# Side-chain requirements of a minibinder against mycobacterial acyl carrier protein

The binder covered a largely helical surface of the acyl carrier protein from Mycobacteriaceae, where a hydrophobic patch is bordered by aspartates and glutamates. The first helix of the 70-residue minibinder lay along this surface, with the second helix contributing beside it. All structures and effects described here were computed by a structure prediction model, not measured, and real binding may differ.

Target sequence: MKPSTPEAVSAALTEILRDDMNVDVRRVTPESRLIDDVGLDSVAFAVGMVAIEDKLGVALSEEDLLSCDTVGDLEAAILIKVPAAQANS

Starting binder: SPRRRRKRIIRRHFRPLVEFIRELREAVGGDVRALRAKRKEYLEVLQELRRRDPDGFLEELEALRRRVLN

Modelled complex:
């Protein structure tokens, strides 16, 4: 079953950052900037995109992903693409 | 602007990288543990190639892709 709540998406994204992208997640917050604070480069973005597809079932476009400035922006972009959970409101 | 230029450079390499990682996923037949091991192994190589020679990166990525996926 794929994560579909904000809390579940946030937890899954944290695991992706830690396990697939080798990020030290202890200081990462929704306000952390993906490039400037977390330090992601093109390789890390590509790894993250595929991991999000695999673990969350969400296919972000390149423009969706690269338009995100912060971790919170990325979480929101993922949540937008999980329509089953959003349809319940 | 410097931020805009950095995003443009990242975007230049992004799509070929995504295609390579997706092909690795297909090559391991959906074995998640095998995919993670392959991604970790190649993450360091790809980051070094990008750092060392960003102009030649796409050529080197294609050479790596052929070795790994054949």
């Amino acid at each position: 079953m794929k994560p579909s709540t904000p809390e579940a998406v946030s937890a899954a994204l944290t695991e992706i950052l830690r396990d697939d992208m080798n990020v030290d997640v202890r200081r990462v917050t929704p306000e952390s900037r993906l490039i400037d604070d977390v330090g992601l480069d093109s390789v890390a973005f590509a790894v993250g995109m595929v991991a999000i597809e695999d673990k969350l079932g969400v296919a972000l476009s390149e423009e969706d992903l690269l338009s995100c400035d912060t971790v919170g922006d990325l979480e929101a972009a993922i949540l937008i693409k999980v329509p089953a959970a959003q349809a319940n409101s | 602007s410097p931020r805009r230029r950095r995003k443009r450079i990242i975007r230049r390499h992004f799509r070929p990288l995504v295609e390579f990682i997706r092909e690795l996923r297909e090559a391991v037949g959906g074995d998640v543990r095998a995919l993670r091991a392959k991604r970790k192994e190649y993450l360091e190589v790809l980051q070094e190639l990008r750092r060392r020679d960003p102009d030649g990166f796409l050529e080197e990525l294609e050479a790596l892709r052929r070795r790994v996926l054949n």

Each step mutated the binder and was compared with the parent sequence, meaning the best design up to that point.

## 1. Lys40→His

Lys40, in the second helix, only grazed the target's Asn22. Replacing it with histidine left predicted binding about the same, and the parent was kept. Histidine made equally little contact, which suggests that neither side chain contributed much. A salt bridge between binder Arg36 and target Asp20 disappeared without evident cost.

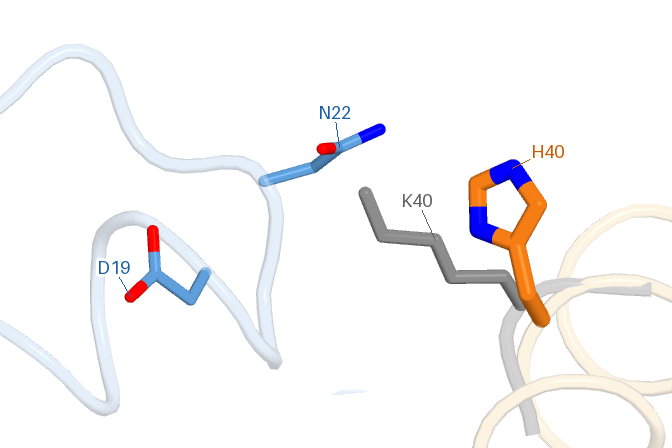
Lys40→His, with the old side chain in gray, the new one in orange, and target Asp19 and Asn22 in blue. Only one of the repeated predictions is pictured each time, with dashes for its possible hydrogen bonds; a bond that most other predictions lack is treated as absent in the text.

## 2. Arg25→Lys

In the first helix, Arg25 formed salt bridges with target Glu53 and Asp54. The calculation had no real preference for lysine, so arginine stayed. Lysine paired with Asp54 alone and lay against it; a shorter cation was apparently sufficient at this acidic edge.

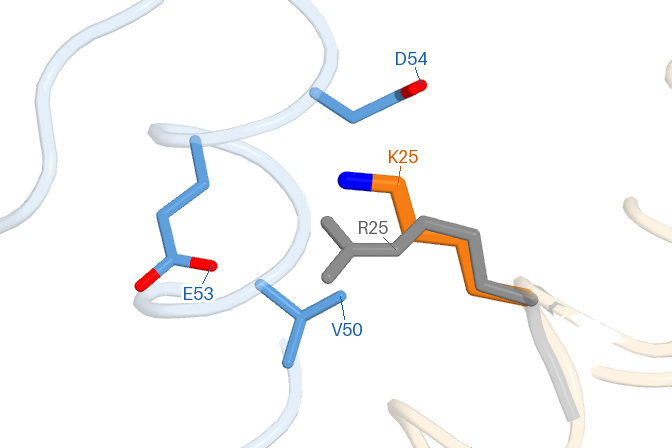
Arg25→Lys beside target Val50, Glu53 and Asp54.

## 3. Leu43→Glu

Leu43 of the second helix rested against the target's Val43. Predicted affinity was similar with glutamate, which was not adopted. The new residue only brushed target Asn22, while binder Arg25 lost its bridge to target Glu53. The leucine's hydrophobic contact therefore seemed dispensable in this background.

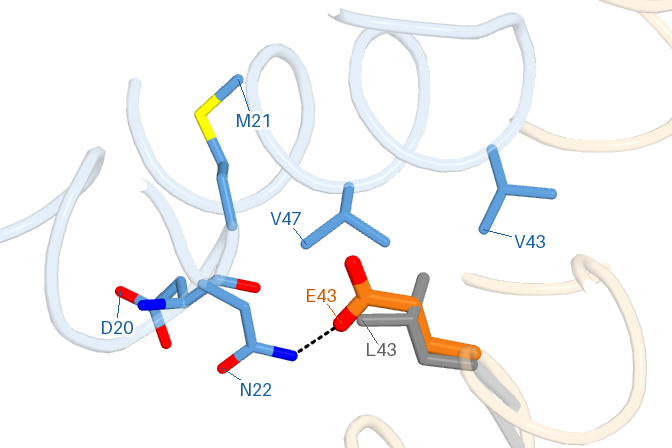
Leu43→Glu with target Asp20, Met21, Asn22, Val43 and Val47.

## 4. Ile21→Phe

Ile21 projected from the first helix onto target Val47 and Val50. The phenylalanine variant was predicted to bind far more tightly and became the parent sequence. Its ring kept those contacts and also reached target Val43, probably covering the valine-rich patch more fully than isoleucine could. Contacts near the binder's N terminus shifted too, with Arg5 replacing Arg3 and Arg6 as the salt-bridge partner of target Asp36.

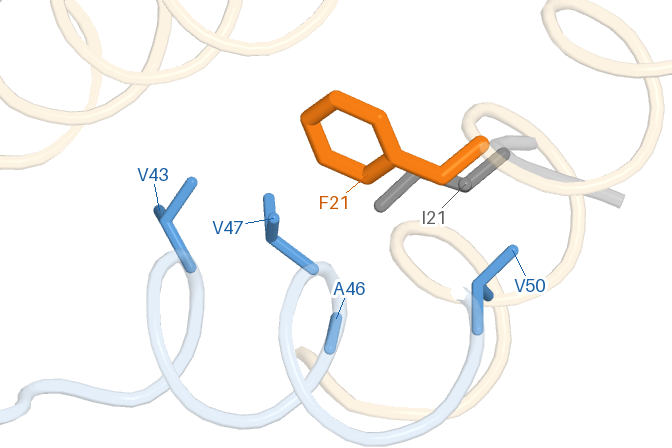
Ile21→Phe with target Val43, Ala46, Val47 and Val50.

## 5. Arg3→His

In the new parent, Arg3, at the start of the first helix, had only marginal contact with target Leu66. Histidine was predicted to boost binding and was carried forward. It lay against target Ile35 and Asp36 and hydrogen-bonded to the latter. Binder Arg6 took back the Asp36 bridge from Arg5, and binder Lys7 contacted target Ile35 and hydrogen-bonded to the Leu66 backbone. A compact ring able both to pack and to donate a hydrogen bond may have secured this end of the helix.

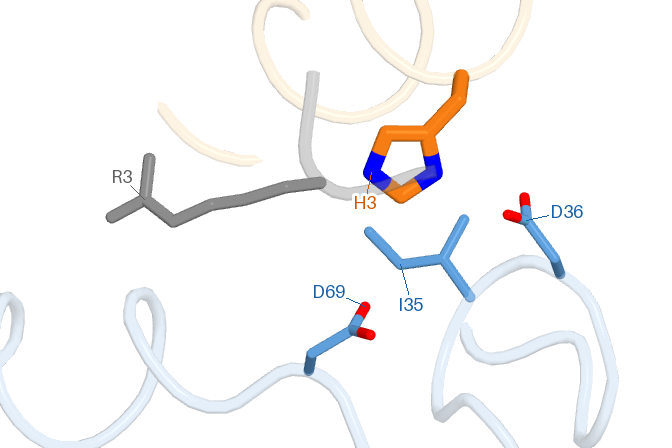
Arg3→His near target Ile35, Asp36 and Asp69, with the old binder laid onto the new pose.

## 6. Arg36→Ala

Arg36, in the second helix, lay close to the like charge of target Lys55. Truncation to alanine made little difference to predicted affinity and was not retained. Alanine scarcely reached target Asp20, and any repulsion it relieved was presumably minor.

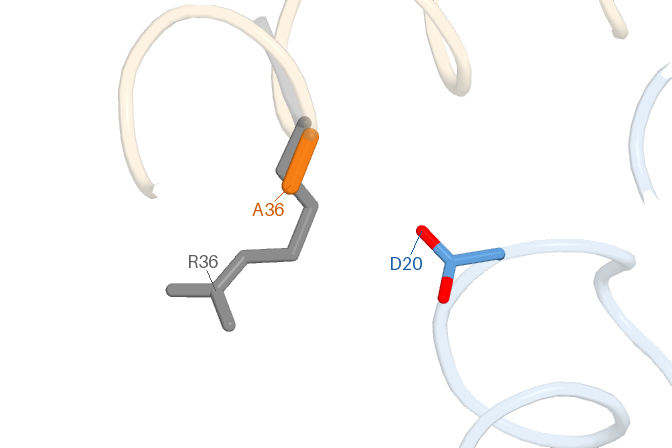
Arg36→Ala near target Asp20.

## 7. Arg6→Lys

Arg6 of the first helix leaned on target Ile35 and formed a salt bridge with Asp36. With lysine, predicted binding was essentially unchanged, as was the parent. Lysine kept the Ile35 contact but lost the bridge, implying that this ion pair was not essential, at least while the position stayed positive.

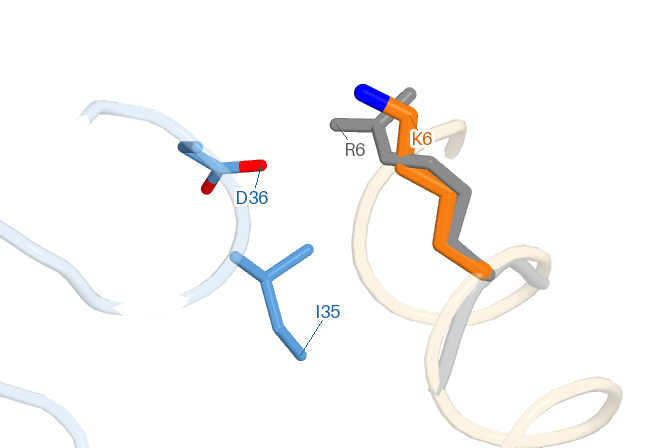
Arg6→Lys beside target Ile35 and Asp36.

## 8. Leu43→Phe

Binder Leu43 now contacted target Met21, Val43, Ala44 and Val47. Phenylalanine was neither favored nor disfavored, and leucine remained. The ring met the same residues, so the extra bulk apparently found no useful new surface.

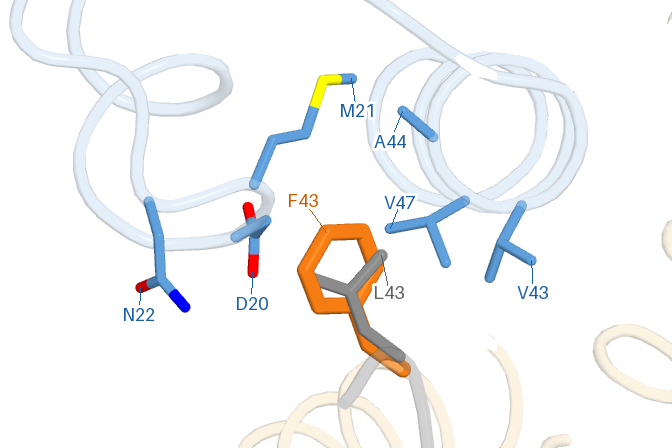
Leu43→Phe among target residues including Met21, Val43, Ala44 and Val47.

## 9. Phe14→Leu/Arg50→Glu

Phe14, in the first helix, sat among target Phe45, Ala46, Met49, Glu62, Leu65 and Leu66. Binder Arg50, in the second, formed a salt bridge with target Asp41. Predicted affinity was higher for the double mutant, which became the parent.

Leucine occupied the same site without reaching Met49 or Leu65. Glutamate hydrogen-bonded to target Ser42, which lost its hydrogen bond with binder His13, but it also brought a negative charge near Asp41. Reduced packing and a possible repulsion do not readily explain the gain, and neither mutation can be credited alone.

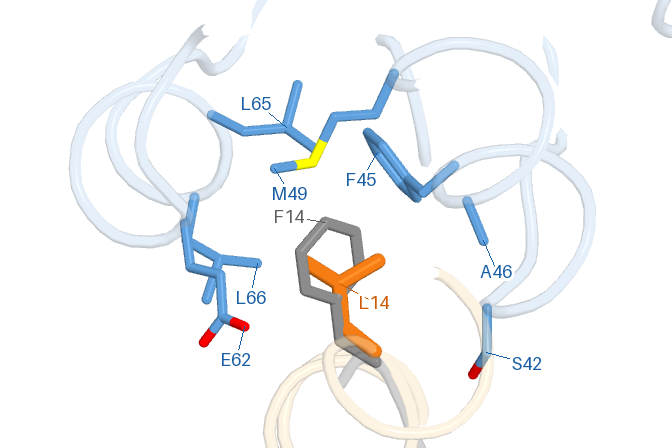
Phe14→Leu among target residues including Phe45, Ala46, Met49, Glu62 and Leu66.

## 10. Arg15→Pro/Arg36→Trp

Arg15 of the first helix was paired with target Glu62, whereas binder Arg36 only skirted target Asp19 and Asp20. The variant was predicted to bind about as tightly as the parent and was set aside. Proline gave up the salt bridge, and tryptophan lay against target Lys55. Proline usually strains a helix, so either its cost was small here or the tryptophan offset it.

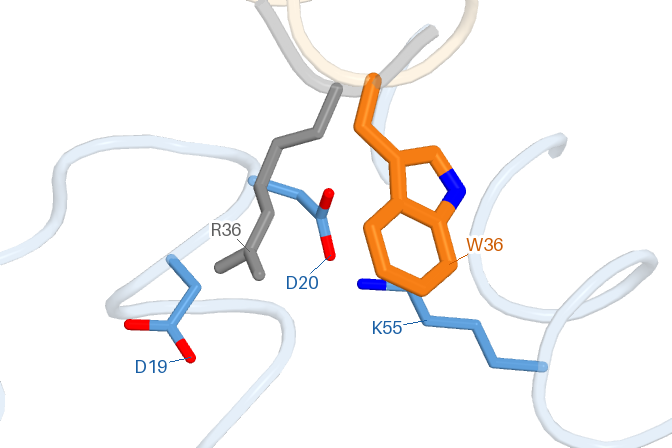
Arg36→Trp with target Asp19, Asp20 and Lys55.

## 11. Phe21→Pro/Tyr42→Arg

Binder Phe21 covered target Val43, Ala46 and Val47, while Tyr42 of the second helix lay at the fringe of target Val43. This pair of mutations was strongly disfavored by the calculation and rejected. The binder could no longer be placed reliably, so no new contacts could be assigned. Removing a central ring and putting proline into its helix is a plausible cause, although the arginine may have contributed.

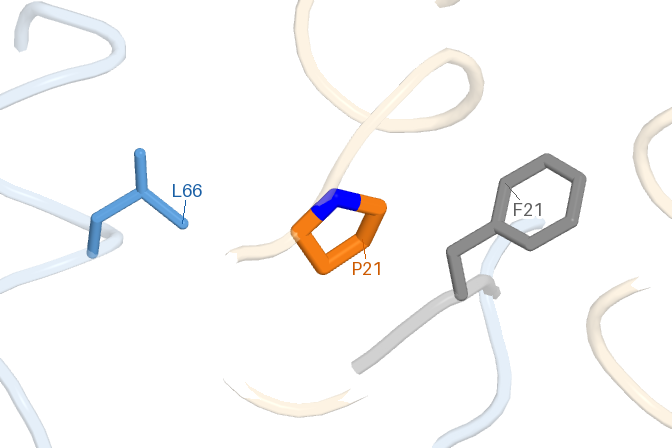
Phe21→Pro with target Leu66, the old binder being laid onto the new pose.

## 12. Arg22→Asn/Tyr42→Gly

Arg22, in the first helix, formed a salt bridge with target Glu53; binder Tyr42 hardly met target Val43. Predicted binding was weaker after both were replaced, and the parent stood. Asparagine merely grazed target Val50, glycine had no consistent contact, and binder Leu43 lost touch with target Met21. The missing ion pair, the flexibility of glycine within a helix, or both could have been responsible.

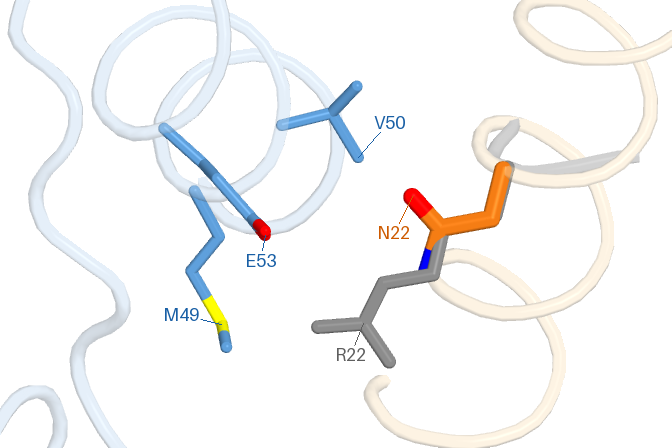
Arg22→Asn near target Met49, Val50 and Glu53.

## 13. Arg6→Tyr

Binder Arg6 still rested on target Ile35 and paired with Asp36. Tyrosine was predicted to diminish binding and was discarded. It kept only the Ile35 contact, and binder Ile10 no longer met target Asp41. Since lysine had lost the same bridge without penalty, the likelier causes were the absence of positive charge near an acidic surface or the bulk of the ring.

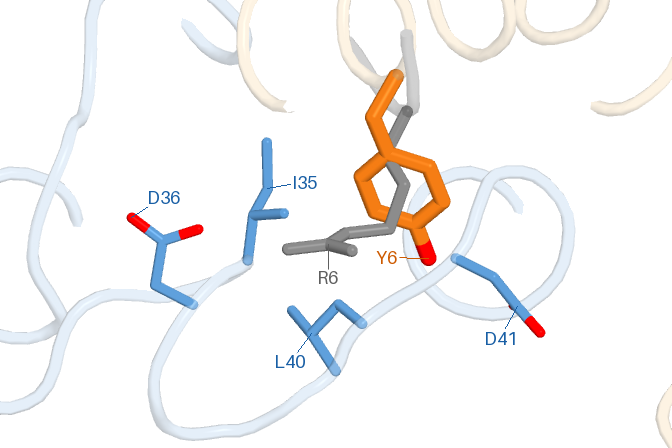
Arg6→Tyr with target Ile35, Asp36, Leu40 and Asp41.

## 14. Glu44→Leu

Glu44 of the second helix made glancing contact with target Asn22. Leucine left predicted affinity much as it was and was not kept. Its contact was just as slight, probably because no hydrophobic partner lay within reach.

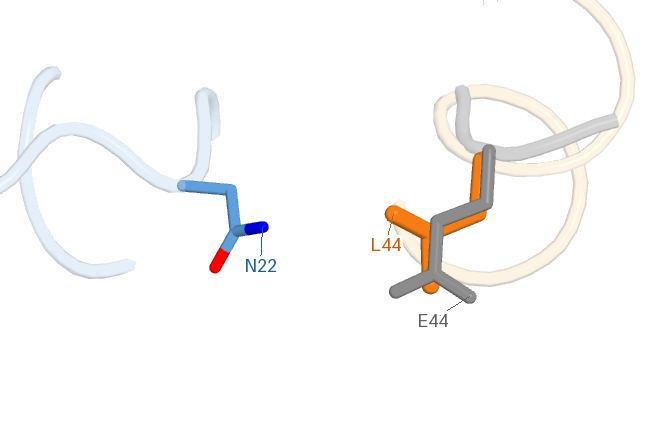
Glu44→Leu near target Asn22.

## 15. Leu17→Val

Leu17, in the first helix, lay against target Ser42 and Val43. The calculation treated valine as roughly equivalent, leaving the parent in place. Valine contacted target Val43 and Ala46, while binder Phe21 lost its contact with Ala46. Packing thus seemed to be redistributed without net gain.

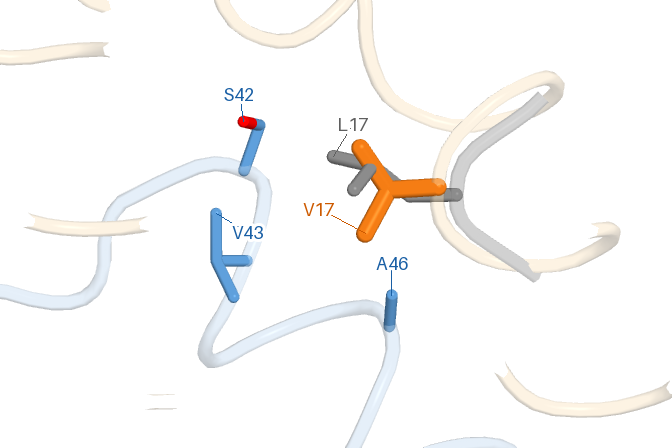
Leu17→Val with target Ser42, Val43 and Ala46.

## 16. His13→Tyr/Leu46→Val

His13 of the first helix was by now only lightly in touch with target Ser42, and Leu46 of the second rested on target Val43. The double mutant had lower predicted affinity and was dropped. Each new residue kept its predecessor's partner. Elsewhere, binder Phe21 lost target Ala46, and binder Arg39 gained a bridge to target Asp20. These contacts give no clear explanation, though valine's shorter reach and lower helix propensity may have mattered, as may the larger tyrosine.

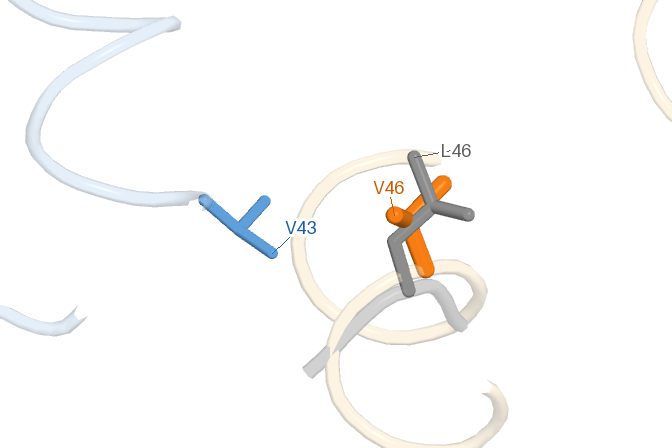
Leu46→Val beside target Val43.

## 17. Leu17→Val/Leu43→Met

Binder Leu17 contacted target Ser42 and Val43, and binder Leu43 contacted target Met21, Val43 and Val47. No appreciable change in binding was predicted, and neither mutation was adopted. Valine behaved as it had alone, while methionine additionally reached target Ala44. Both positions appeared to tolerate modest changes in hydrophobic shape.

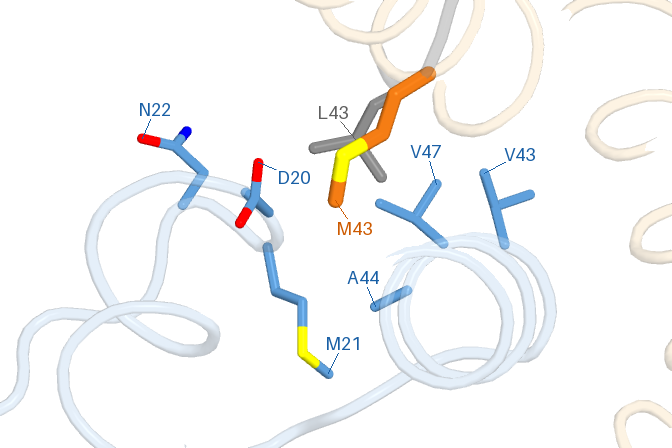
Leu43→Met among target residues including Met21, Val43, Ala44 and Val47.

## 18. Ile10→Thr/Arg22→Ala

Ile10, in the first helix, nestled among target Ile35, Asp41, Ser42 and Phe45, while binder Arg22 paired with target Glu53. The variant was predicted to bind more weakly and was not carried forward. Threonine exchanged the packing for a backbone hydrogen bond with Ser42, and alanine lost the salt bridge. Binder Ile9 took over some of the vacated contacts, but binder His3 lost its hold on target Ile35 and Asp36, suggesting that the helix had shifted. Either mutation could account for the decline.

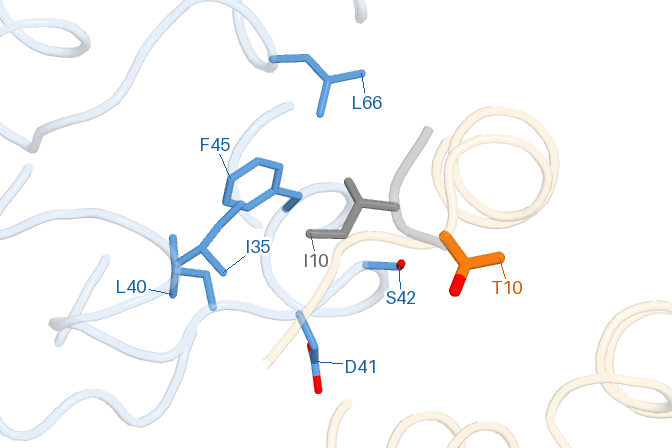
Ile10→Thr among target residues including Ile35, Asp41, Ser42 and Phe45.

## 19. Arg36→Ser

Binder Arg36 remained at the margin of target Asp19 and Asp20. Predicted binding with serine was comparable, so the parent was retained. Serine hydrogen-bonded to target Asp20 and Lys55, and binder Arg39 gained a bridge to Asp20 and contacts with target Val47 and Ala51. Polar bonds at this edge may have done little more than replace bonds to water.

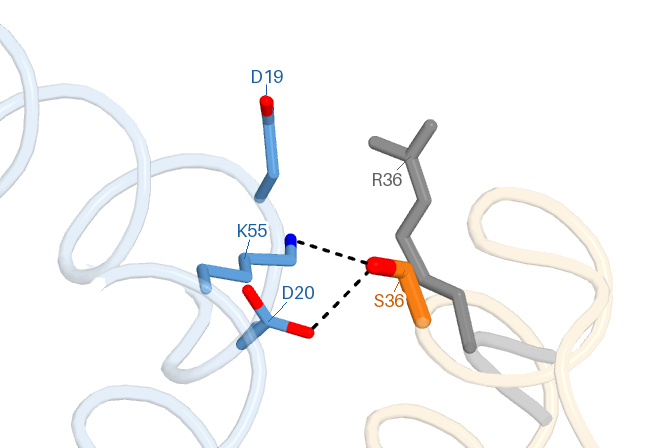
Arg36→Ser with target Asp19, Asp20 and Lys55.

## The resulting design and the preferences of the target

The best design was that of step 9, carrying Arg3→His/Phe14→Leu/Ile21→Phe/Arg50→Glu. It was predicted to bind far more tightly than the starting binder, with a confidently modelled interface.

Final binder: SPHRRRKRIIRRHLRPLVEFFRELREAVGGDVRALRAKRKEYLEVLQELERRDPDGFLEELEALRRRVLN

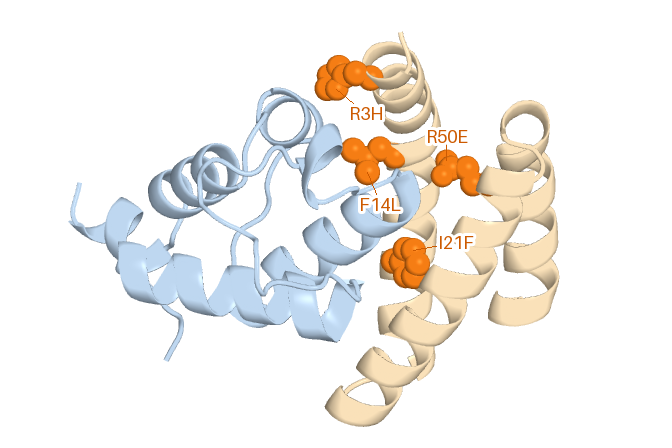
The final complex, with the target in pale blue, the binder in pale orange and the side chains that differ from the start as orange spheres.

The predictions favored a hydrophobic stripe along the binder's first helix, at positions 10, 14, 17, 18 and 21. The clearest preference was for phenylalanine at 21, over the target's Val43 and Val47. Position 17 accepted leucine or valine, whereas leucine at 14 was tested only together with glutamate at 50. On the second helix, Leu46 and a permissive position 43 completed the nonpolar face.

Around this core, the calculation favored histidine at binder position 3 and a cation at 6, both facing target Asp36. Positive residues at 22 and 25 complemented target Glu53 and Asp54, and both variants lacking Arg22 had lower predicted affinity, although each carried another mutation. Changes at the peripheral binder positions 36, 40 and 44 offered no predicted benefit.

The predictions argued against tyrosine at binder position 6. With less certainty, because they were tried only in pairs, they also argued against proline at 21, threonine at 10, glycine at 42, and tyrosine at 13 combined with valine at 46.